Side-chain swaps in a minibinder against a Blautia sigma subunit

Target, the RNA polymerase subunit sigma from Blautia: MKKEEFIEEVRAVEEMLYHTALSVLRNETDTADAVQEALLKAYENLPSLREERYFRSWLVRIFLNECYRIQRHQKKILAYEEYMDQEEAEQAASYSELYQAILLLPREQRVAVSLFYIDGFSIEEISRITGTRKSTVKTRLYRARTRLRELLGDKEEVTC

Starting minibinder, 75 residues: SEHERRAKNFIRNLLYALYLRLEAHGLKDLKEIRKRLIAKGIGLFMEKGFSKKEAEEFAKEQADIVMAKFDHLDI

Predicted structure:
């Protein structure tokens, strides 16, 4: 894949990658940094892409690995800081009510839900991206669906 | 078009949330859920400036995507 072709493919999925990273990191500044660093790493590792048909899932895996690196650093720093609560999630998310609810899930559930519902990957693709068994992906999605149903069901208003 | 693509993505996410709220409030009839997703989607697409014909087409398409994602996970 040539540099120009890589840039075009990234542009096609750029918004998707940002939203996925945001659901993991829950911080817009860290998300922007993660996206930039992950794109640099993806370009450097482009020769490792075996077939171009796997570009989307391959790229998202690189992005998730970068997000996990940043989160380990955050956890080390955040030993002296508070966790995000529901009010912070509502303030930090300028998106739909679904995105706000996703921010309240455990990380592995946030990843699974974002890849499946937001990014549109199949369970098989998510299994490859995350390196987890399909049965585990299904369990994470089931638990996330249950929790999201509770969070969204608590609100009286069914509005846009 | 870019407008169409952005509207579909945004509205689909609202329909995911609607599905979950309907389910939480006890609605389990999939035909009724689909009907309500389509009706909401039509209104949302028309608010985005699409014709009624376009809104009906897009709403059905997006509702079916939402239904398929939830049906895929039924145990």

The site was largely helical, with hydrophobic target residues such as L98, F116, Y117 and L152 alongside the charged E97, R145 and R149. Binder helix 1 presented Y16, L20 and A24 to this surface, while its R21 and E23 formed salt bridges. Binder helix 3 contributed K69, F70 and L73. All structures and effects on binding described here were computed, not measured. Each variant was built from, and compared with, the best design up to that point, called the current lead.

The first swap, L14E, replaced a helix 1 leucine that only grazed target S96. The predictions read as a probable gain in affinity, and the swap was kept. The glutamate hydrogen-bonded to the backbone of target E97, despite their like charges. Elsewhere, binder N13 met target L98, and binder I75 left target Y142. A polar residue may have suited this position better than a leucine with little to bury itself against.

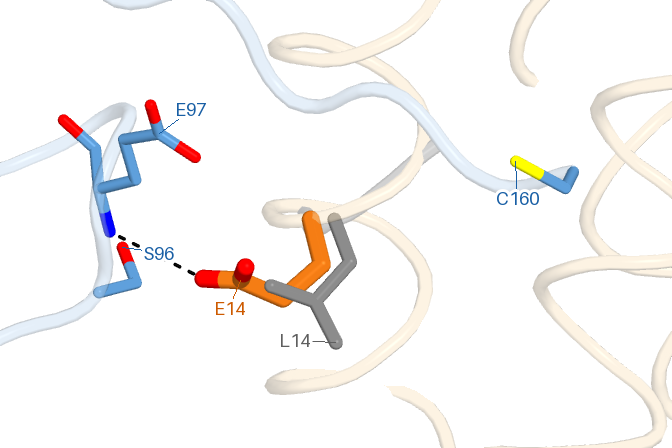
L14E near target S96 and E97, with the old side chain in gray, the new one in orange and target residues in blue. The close-ups each come from a single predicted structure, whose polar contacts are dashed; the text goes by what most predictions agree on, which may be fewer bonds.

L20S changed a helix 1 leucine that rested against target L148, R149 and L152. This variant was predicted to lose a great deal of affinity and was dropped. No reliable bound arrangement emerged, so its contacts were unknown. Serine was presumably too small and polar to cover the target's leucines.

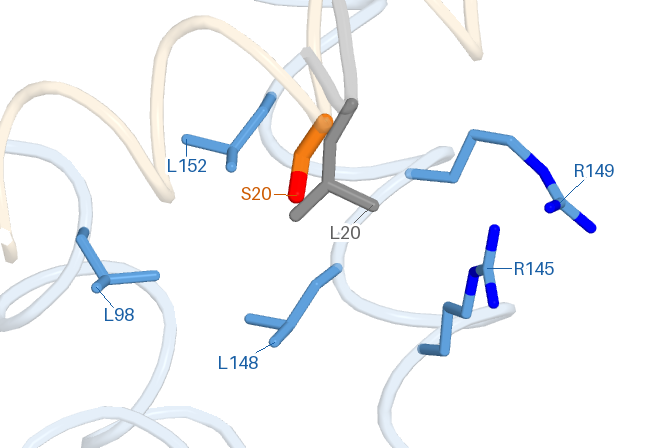
L20S with target L148, R149 and L152.

A24W altered the alanine one turn further along, which touched target R149. Its basic effect in the model was to reduce binding, and alanine stayed. Tryptophan reached target R149, E150 and G153, but binder H25 lost its contact with G153. The large ring may have won its contacts by displacing a neighbor.

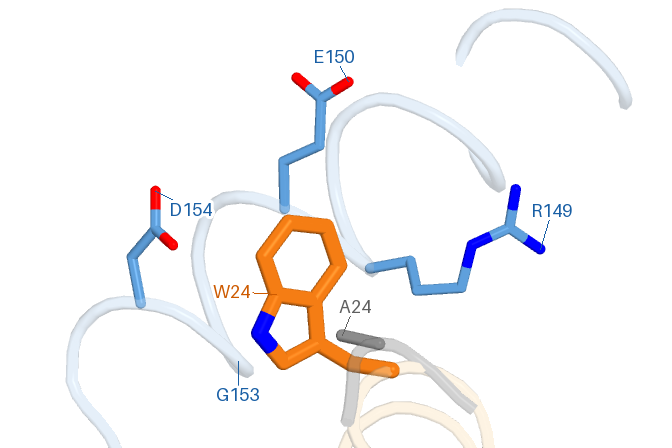
A24W with target R149, E150 and G153.

K69G replaced a helix 3 lysine that lay against target F116 and Y117 and hydrogen-bonded to the backbones of target F116 and F121. In the calculations it appeared to compromise binding, so the current lead stood. Glycine kept only faint contact with the aromatic pair. The missing side chain was a likely cause, and glycine's flexibility may also have loosened the helix.

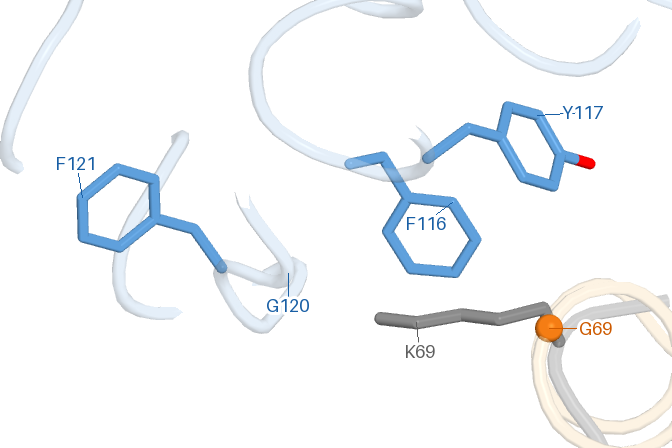
K69G with target F116, Y117 and F121.

R21Y and A24Y were made together in helix 1. The arginine formed a salt bridge with target E97 and touched target L152, while the alanine met target R149. Placed in the current lead, the pair shifted predicted binding very unfavorably and was discarded. The complex could not be modelled with confidence. Losing the salt bridge and crowding the interface were both plausible causes, but neither swap could be blamed alone.

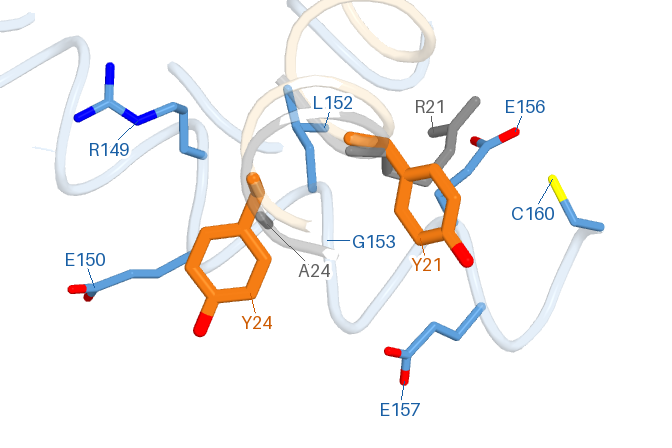
R21Y and A24Y with target R149, L152 and G153.

F70V exchanged a helix 3 phenylalanine that leaned on target Y117 and R145 and hydrogen-bonded to the latter through its own backbone. By prediction, it probably left the binder holding less tightly, and it was not kept. Valine scarcely reached R145. Its short, branched side chain seemed unable to span the gap, and new contacts from binder E14 to target S96 and from binder K69 to target G120 did not compensate.

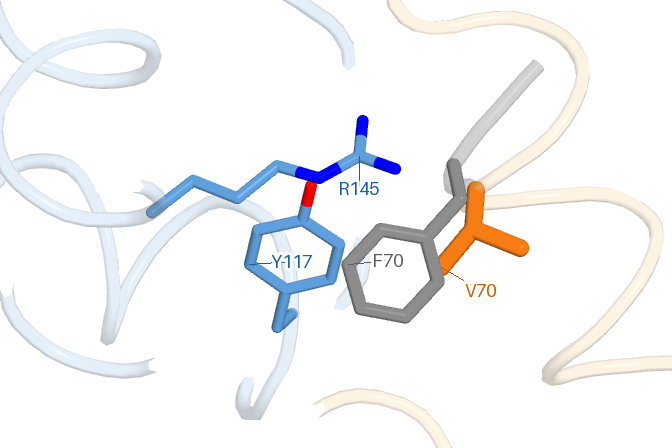
F70V with target Y117 and R145.

A17Y changed a helix 1 alanine in contact with target L98 and L152. The computed result pointed to a large loss of affinity, and alanine was retained. The variant had no dependable placement on the target. Most likely the helix approached too closely here to leave room for a ring.

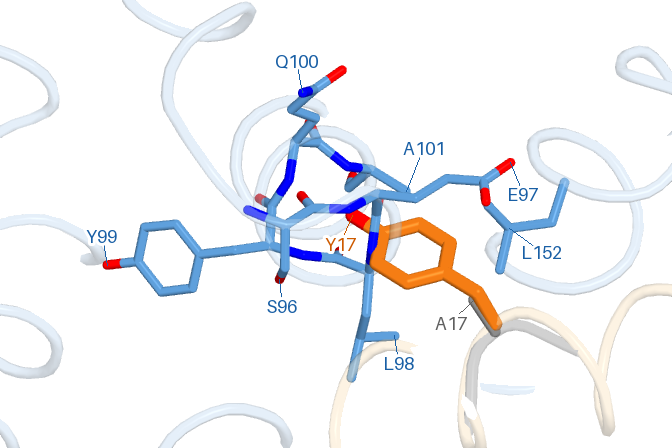
A17Y, laid onto the earlier design's pose, with target E97, L98 and L152.

H72E replaced a helix 3 histidine that brushed target F116 and I123. The variant was predicted to gain affinity and became the current lead. Glutamate settled against target F116 and S122 and hydrogen-bonded to the backbone of I123. A carboxylate is a good partner for a backbone amide, which may have outweighed the loss of binder K69's contact with target Y117 and of binder F70's hydrogen bond to target R145.

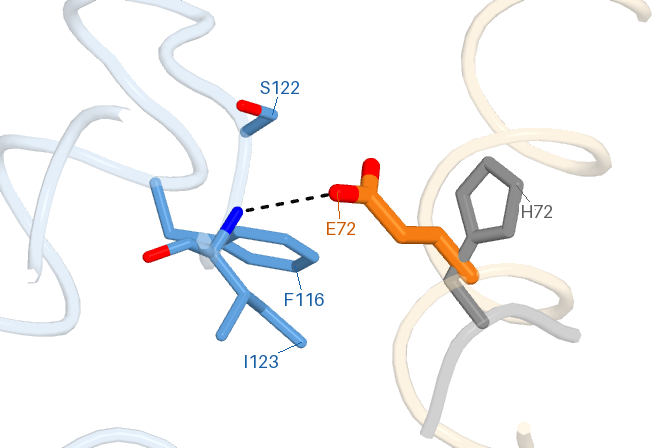
H72E with target F116, S122 and I123.

N13Q lengthened a helix 1 asparagine that touched target L98. In essence, the swap boosted modelled binding, and it was carried forward. Glutamine hydrogen-bonded to target S96 and fitted against S96, L98 and I118. The extra methylene probably brought the amide within reach of a partner while burying more surface.

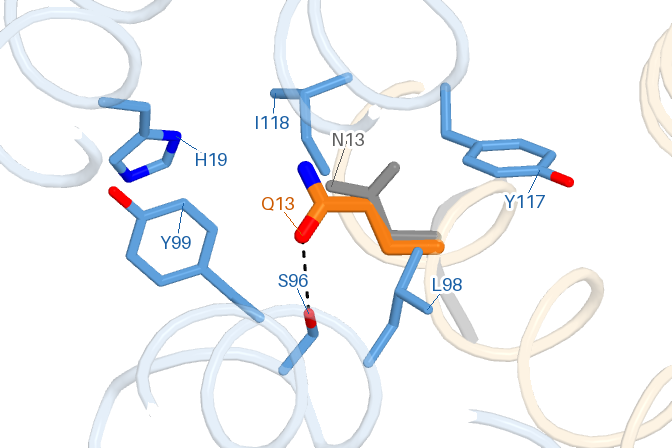
N13Q with target S96, L98 and I118.

E23Y replaced the helix 1 glutamate that formed salt bridges with target R145 and R149. According to the model, binding appeared severely compromised, and the swap was rejected. Tyrosine still lay against R149, but the bridges were gone. Binder K69 also shifted, gaining contact with target Y117 and G120 while losing its hydrogen bond to target F116. The arginines seemed to need a countercharge that a neutral ring could not supply.

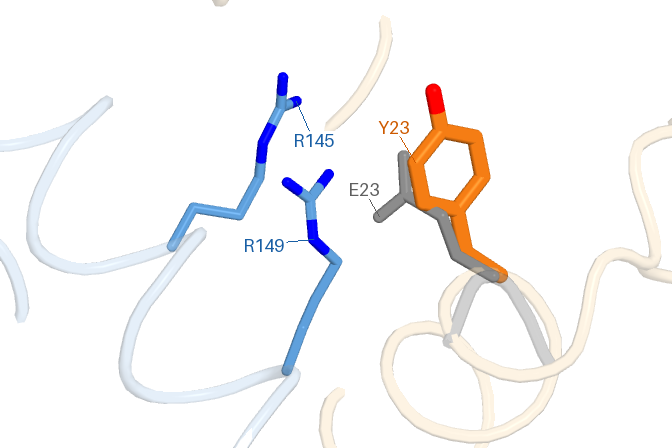
E23Y with target R145 and R149.

R36K changed a helix 2 arginine that had no lasting contact with the target. Introduced into the current lead, it left predicted binding about where it was and was not adopted. Lysine found no stable partner either, consistent with a charge-preserving swap outside the main interface.

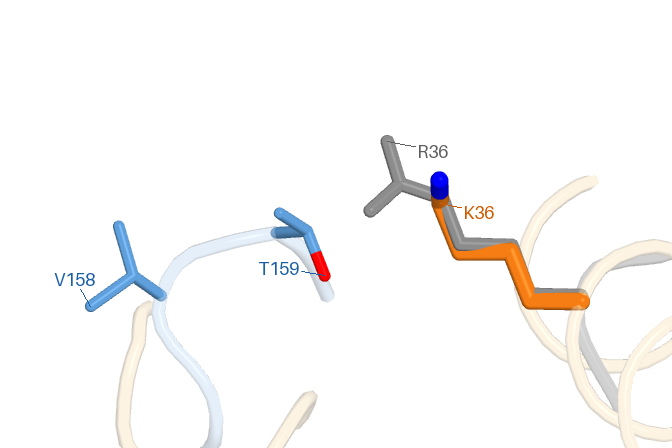
R36K with target V158 and T159.

F10Y added a hydroxyl to a helix 1 ring that sat against target S96. The binder was expected to hold on about as tightly, so phenylalanine remained. Tyrosine made the same contact, suggesting that the hydroxyl added little. Binder L73 lost its interactions with target Y142 at no evident net cost.

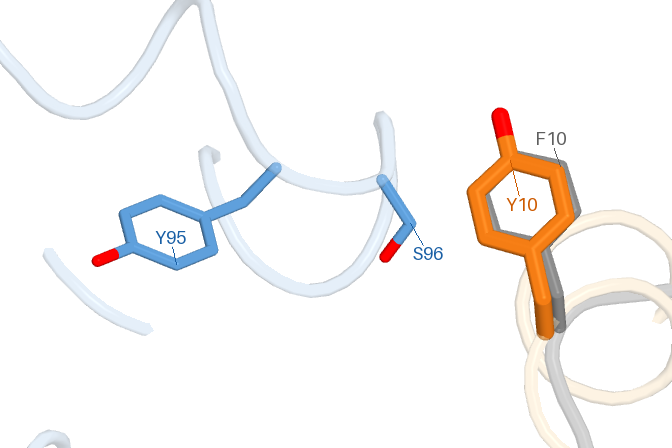
F10Y with target Y95 and S96.

F70M and I75N came as a pair. The helix 3 phenylalanine contacted target Y117 and R145, and the terminal isoleucine hydrogen-bonded through its backbone to target K138. The prediction indicated a probable gain in affinity, and both swaps joined the current lead. Methionine kept the ring's partners and restored the backbone hydrogen bond to R145, whereas asparagine only skimmed K138. Binder K69 lost its hydrogen bond to target F116. A long, flexible side chain may have fitted where valine fell short, but neither swap was tested alone.

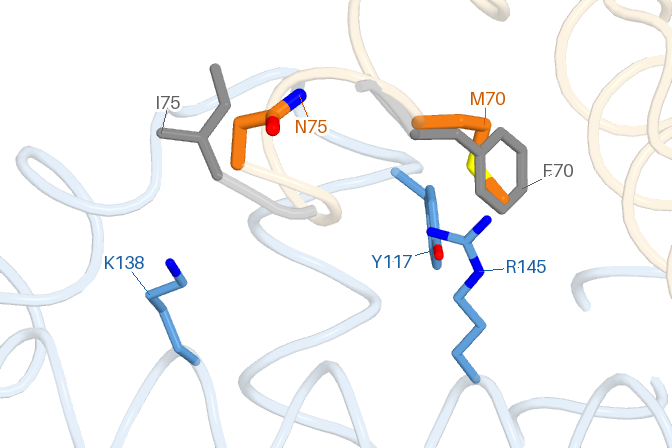
F70M and I75N with target Y117, K138 and R145.

R6K altered an arginine early in helix 1 that made marginal contact with target E15. The variant was predicted to keep roughly the affinity of the current lead and was set aside. Lysine was just as loosely engaged, which suggested a peripheral position. Binder R5 gained a salt bridge with target E15, without apparent benefit.

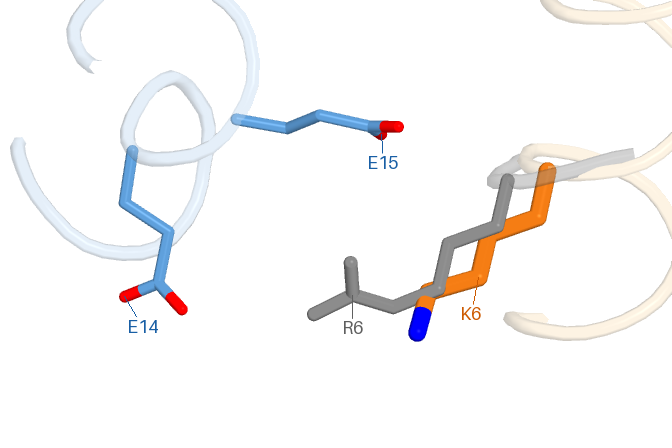
R6K with the target's E14 and E15.

Y16F and L20I were combined in helix 1, where the tyrosine met target L98 and Y117 and the leucine met target L148, R149 and L152. Together they left computed binding basically as it was, and neither was kept. Both new residues retained those partners. Hydrophobic side chains of similar size seemed acceptable, although opposing effects could have cancelled.

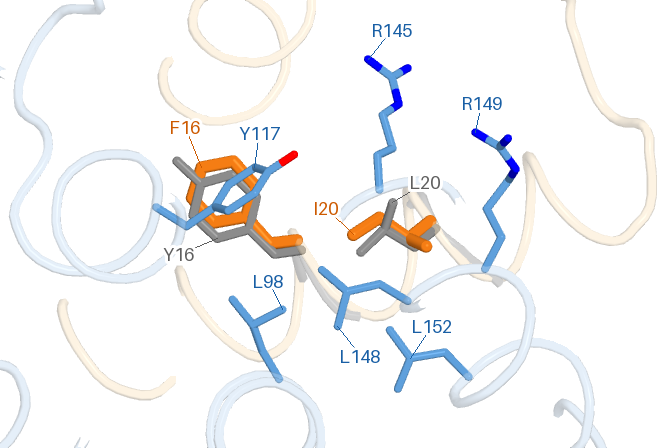
Y16F and L20I with target L98, Y117, L148, R149 and L152.

L20K returned to the leucine lying against target L148, R149 and L152. In the calculations it appeared to weaken binding greatly, and leucine stayed. Of those contacts, lysine kept only L152, and it brought a positive charge near target R145. Binder E72 also lost its packing against target I123. As with serine, poor hydrophobic coverage was the likely problem, here compounded by repulsion.

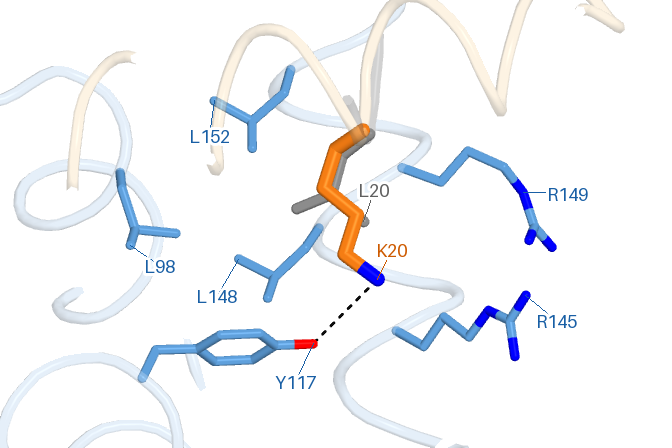
L20K with target R145, L148, R149 and L152.

L22Y replaced a helix 1 leucine that touched target V158. Set into the current lead, it scarcely moved predicted binding and was not retained. Tyrosine made no persistent target contact, and binder E72 again lost its packing against target I123. Those contacts apparently counted for little.

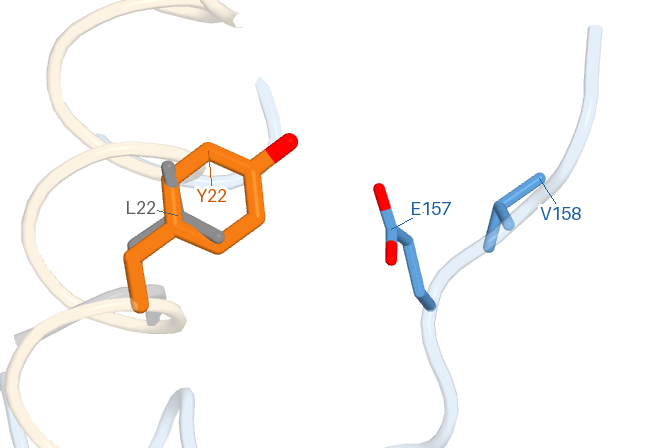
L22Y with target E157 and V158.

E14D shortened the binder glutamate that hydrogen-bonded to the backbone of target E97. In the model, the binder probably held just as tightly, and glutamate was kept. Aspartate made only glancing contact with target S96 and E97. The hydrogen bond therefore seemed dispensable, and the earlier benefit of L14E may have come from simply exchanging leucine for a polar or acidic residue.

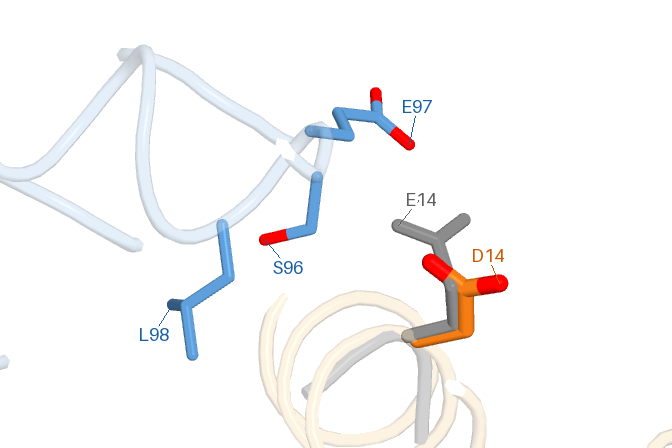
E14D with target S96, E97 and L98.

L27M changed a binder loop residue that had no sustained contact with the target. The prediction read as no real difference, leaving the current lead unchanged. Methionine did not engage the target either, and the position probably lay too far away to matter.

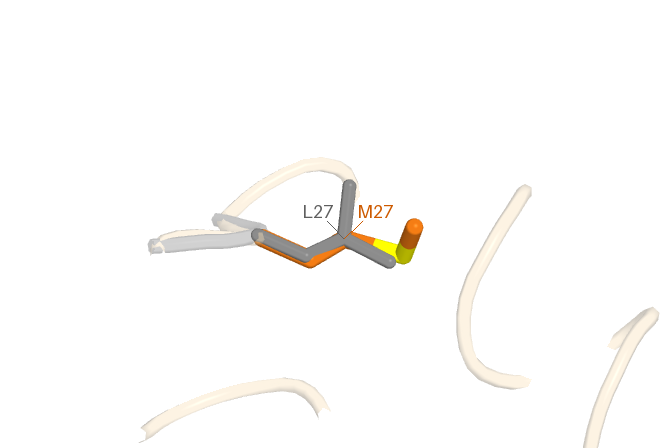
L27M, with no target residue close enough to be drawn.

The best design overall carried N13Q, L14E, F70M, H72E and I75N. It was predicted to bind far better than the starting design, and its interface was modelled with confidence.

Final sequence: SEHERRAKNFIRQELYALYLRLEAHGLKDLKEIRKRLIAKGIGLFMEKGFSKKEAEEFAKEQADIVMAKMDELDN

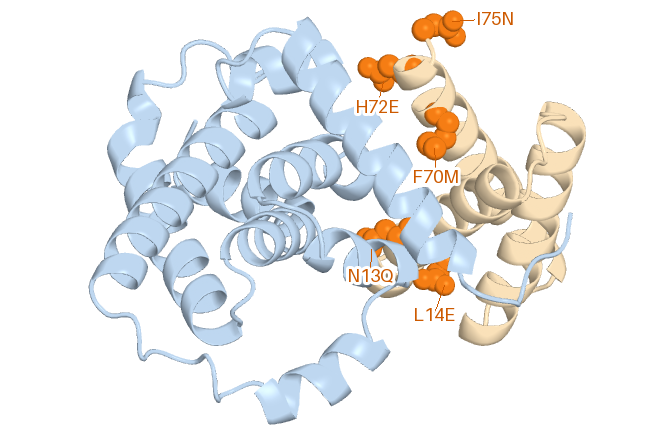
The whole final complex, with the target in pale blue, the binder in pale orange and side chains that differ from the start as orange spheres.

Against this target, the predictions favored a close-fitting hydrophobic face on binder helix 1. That meant an aromatic ring at position 16 for target L98 and Y117, small residues at 17 and 24, and leucine or perhaps isoleucine at 20 for target L148 and L152. Around that face they favored glutamate at 23 opposite target R145 and R149, glutamine at 13 to reach target S96, and an acidic residue over leucine at 14. Binder R21 remained paired with target E97, though its contribution was never isolated.

On binder helix 3, the predictions favored lysine at 69 and glutamate at 72, both reaching the target backbone, and a long hydrophobic side chain such as methionine at 70. The swaps tried at binder positions 6, 10, 22, 27 and 36 made little computed difference. The changes to avoid were bulky rings at 17 or 24, a small polar or positive residue at 20, loss of the acid at 23, and short side chains at 69 or 70.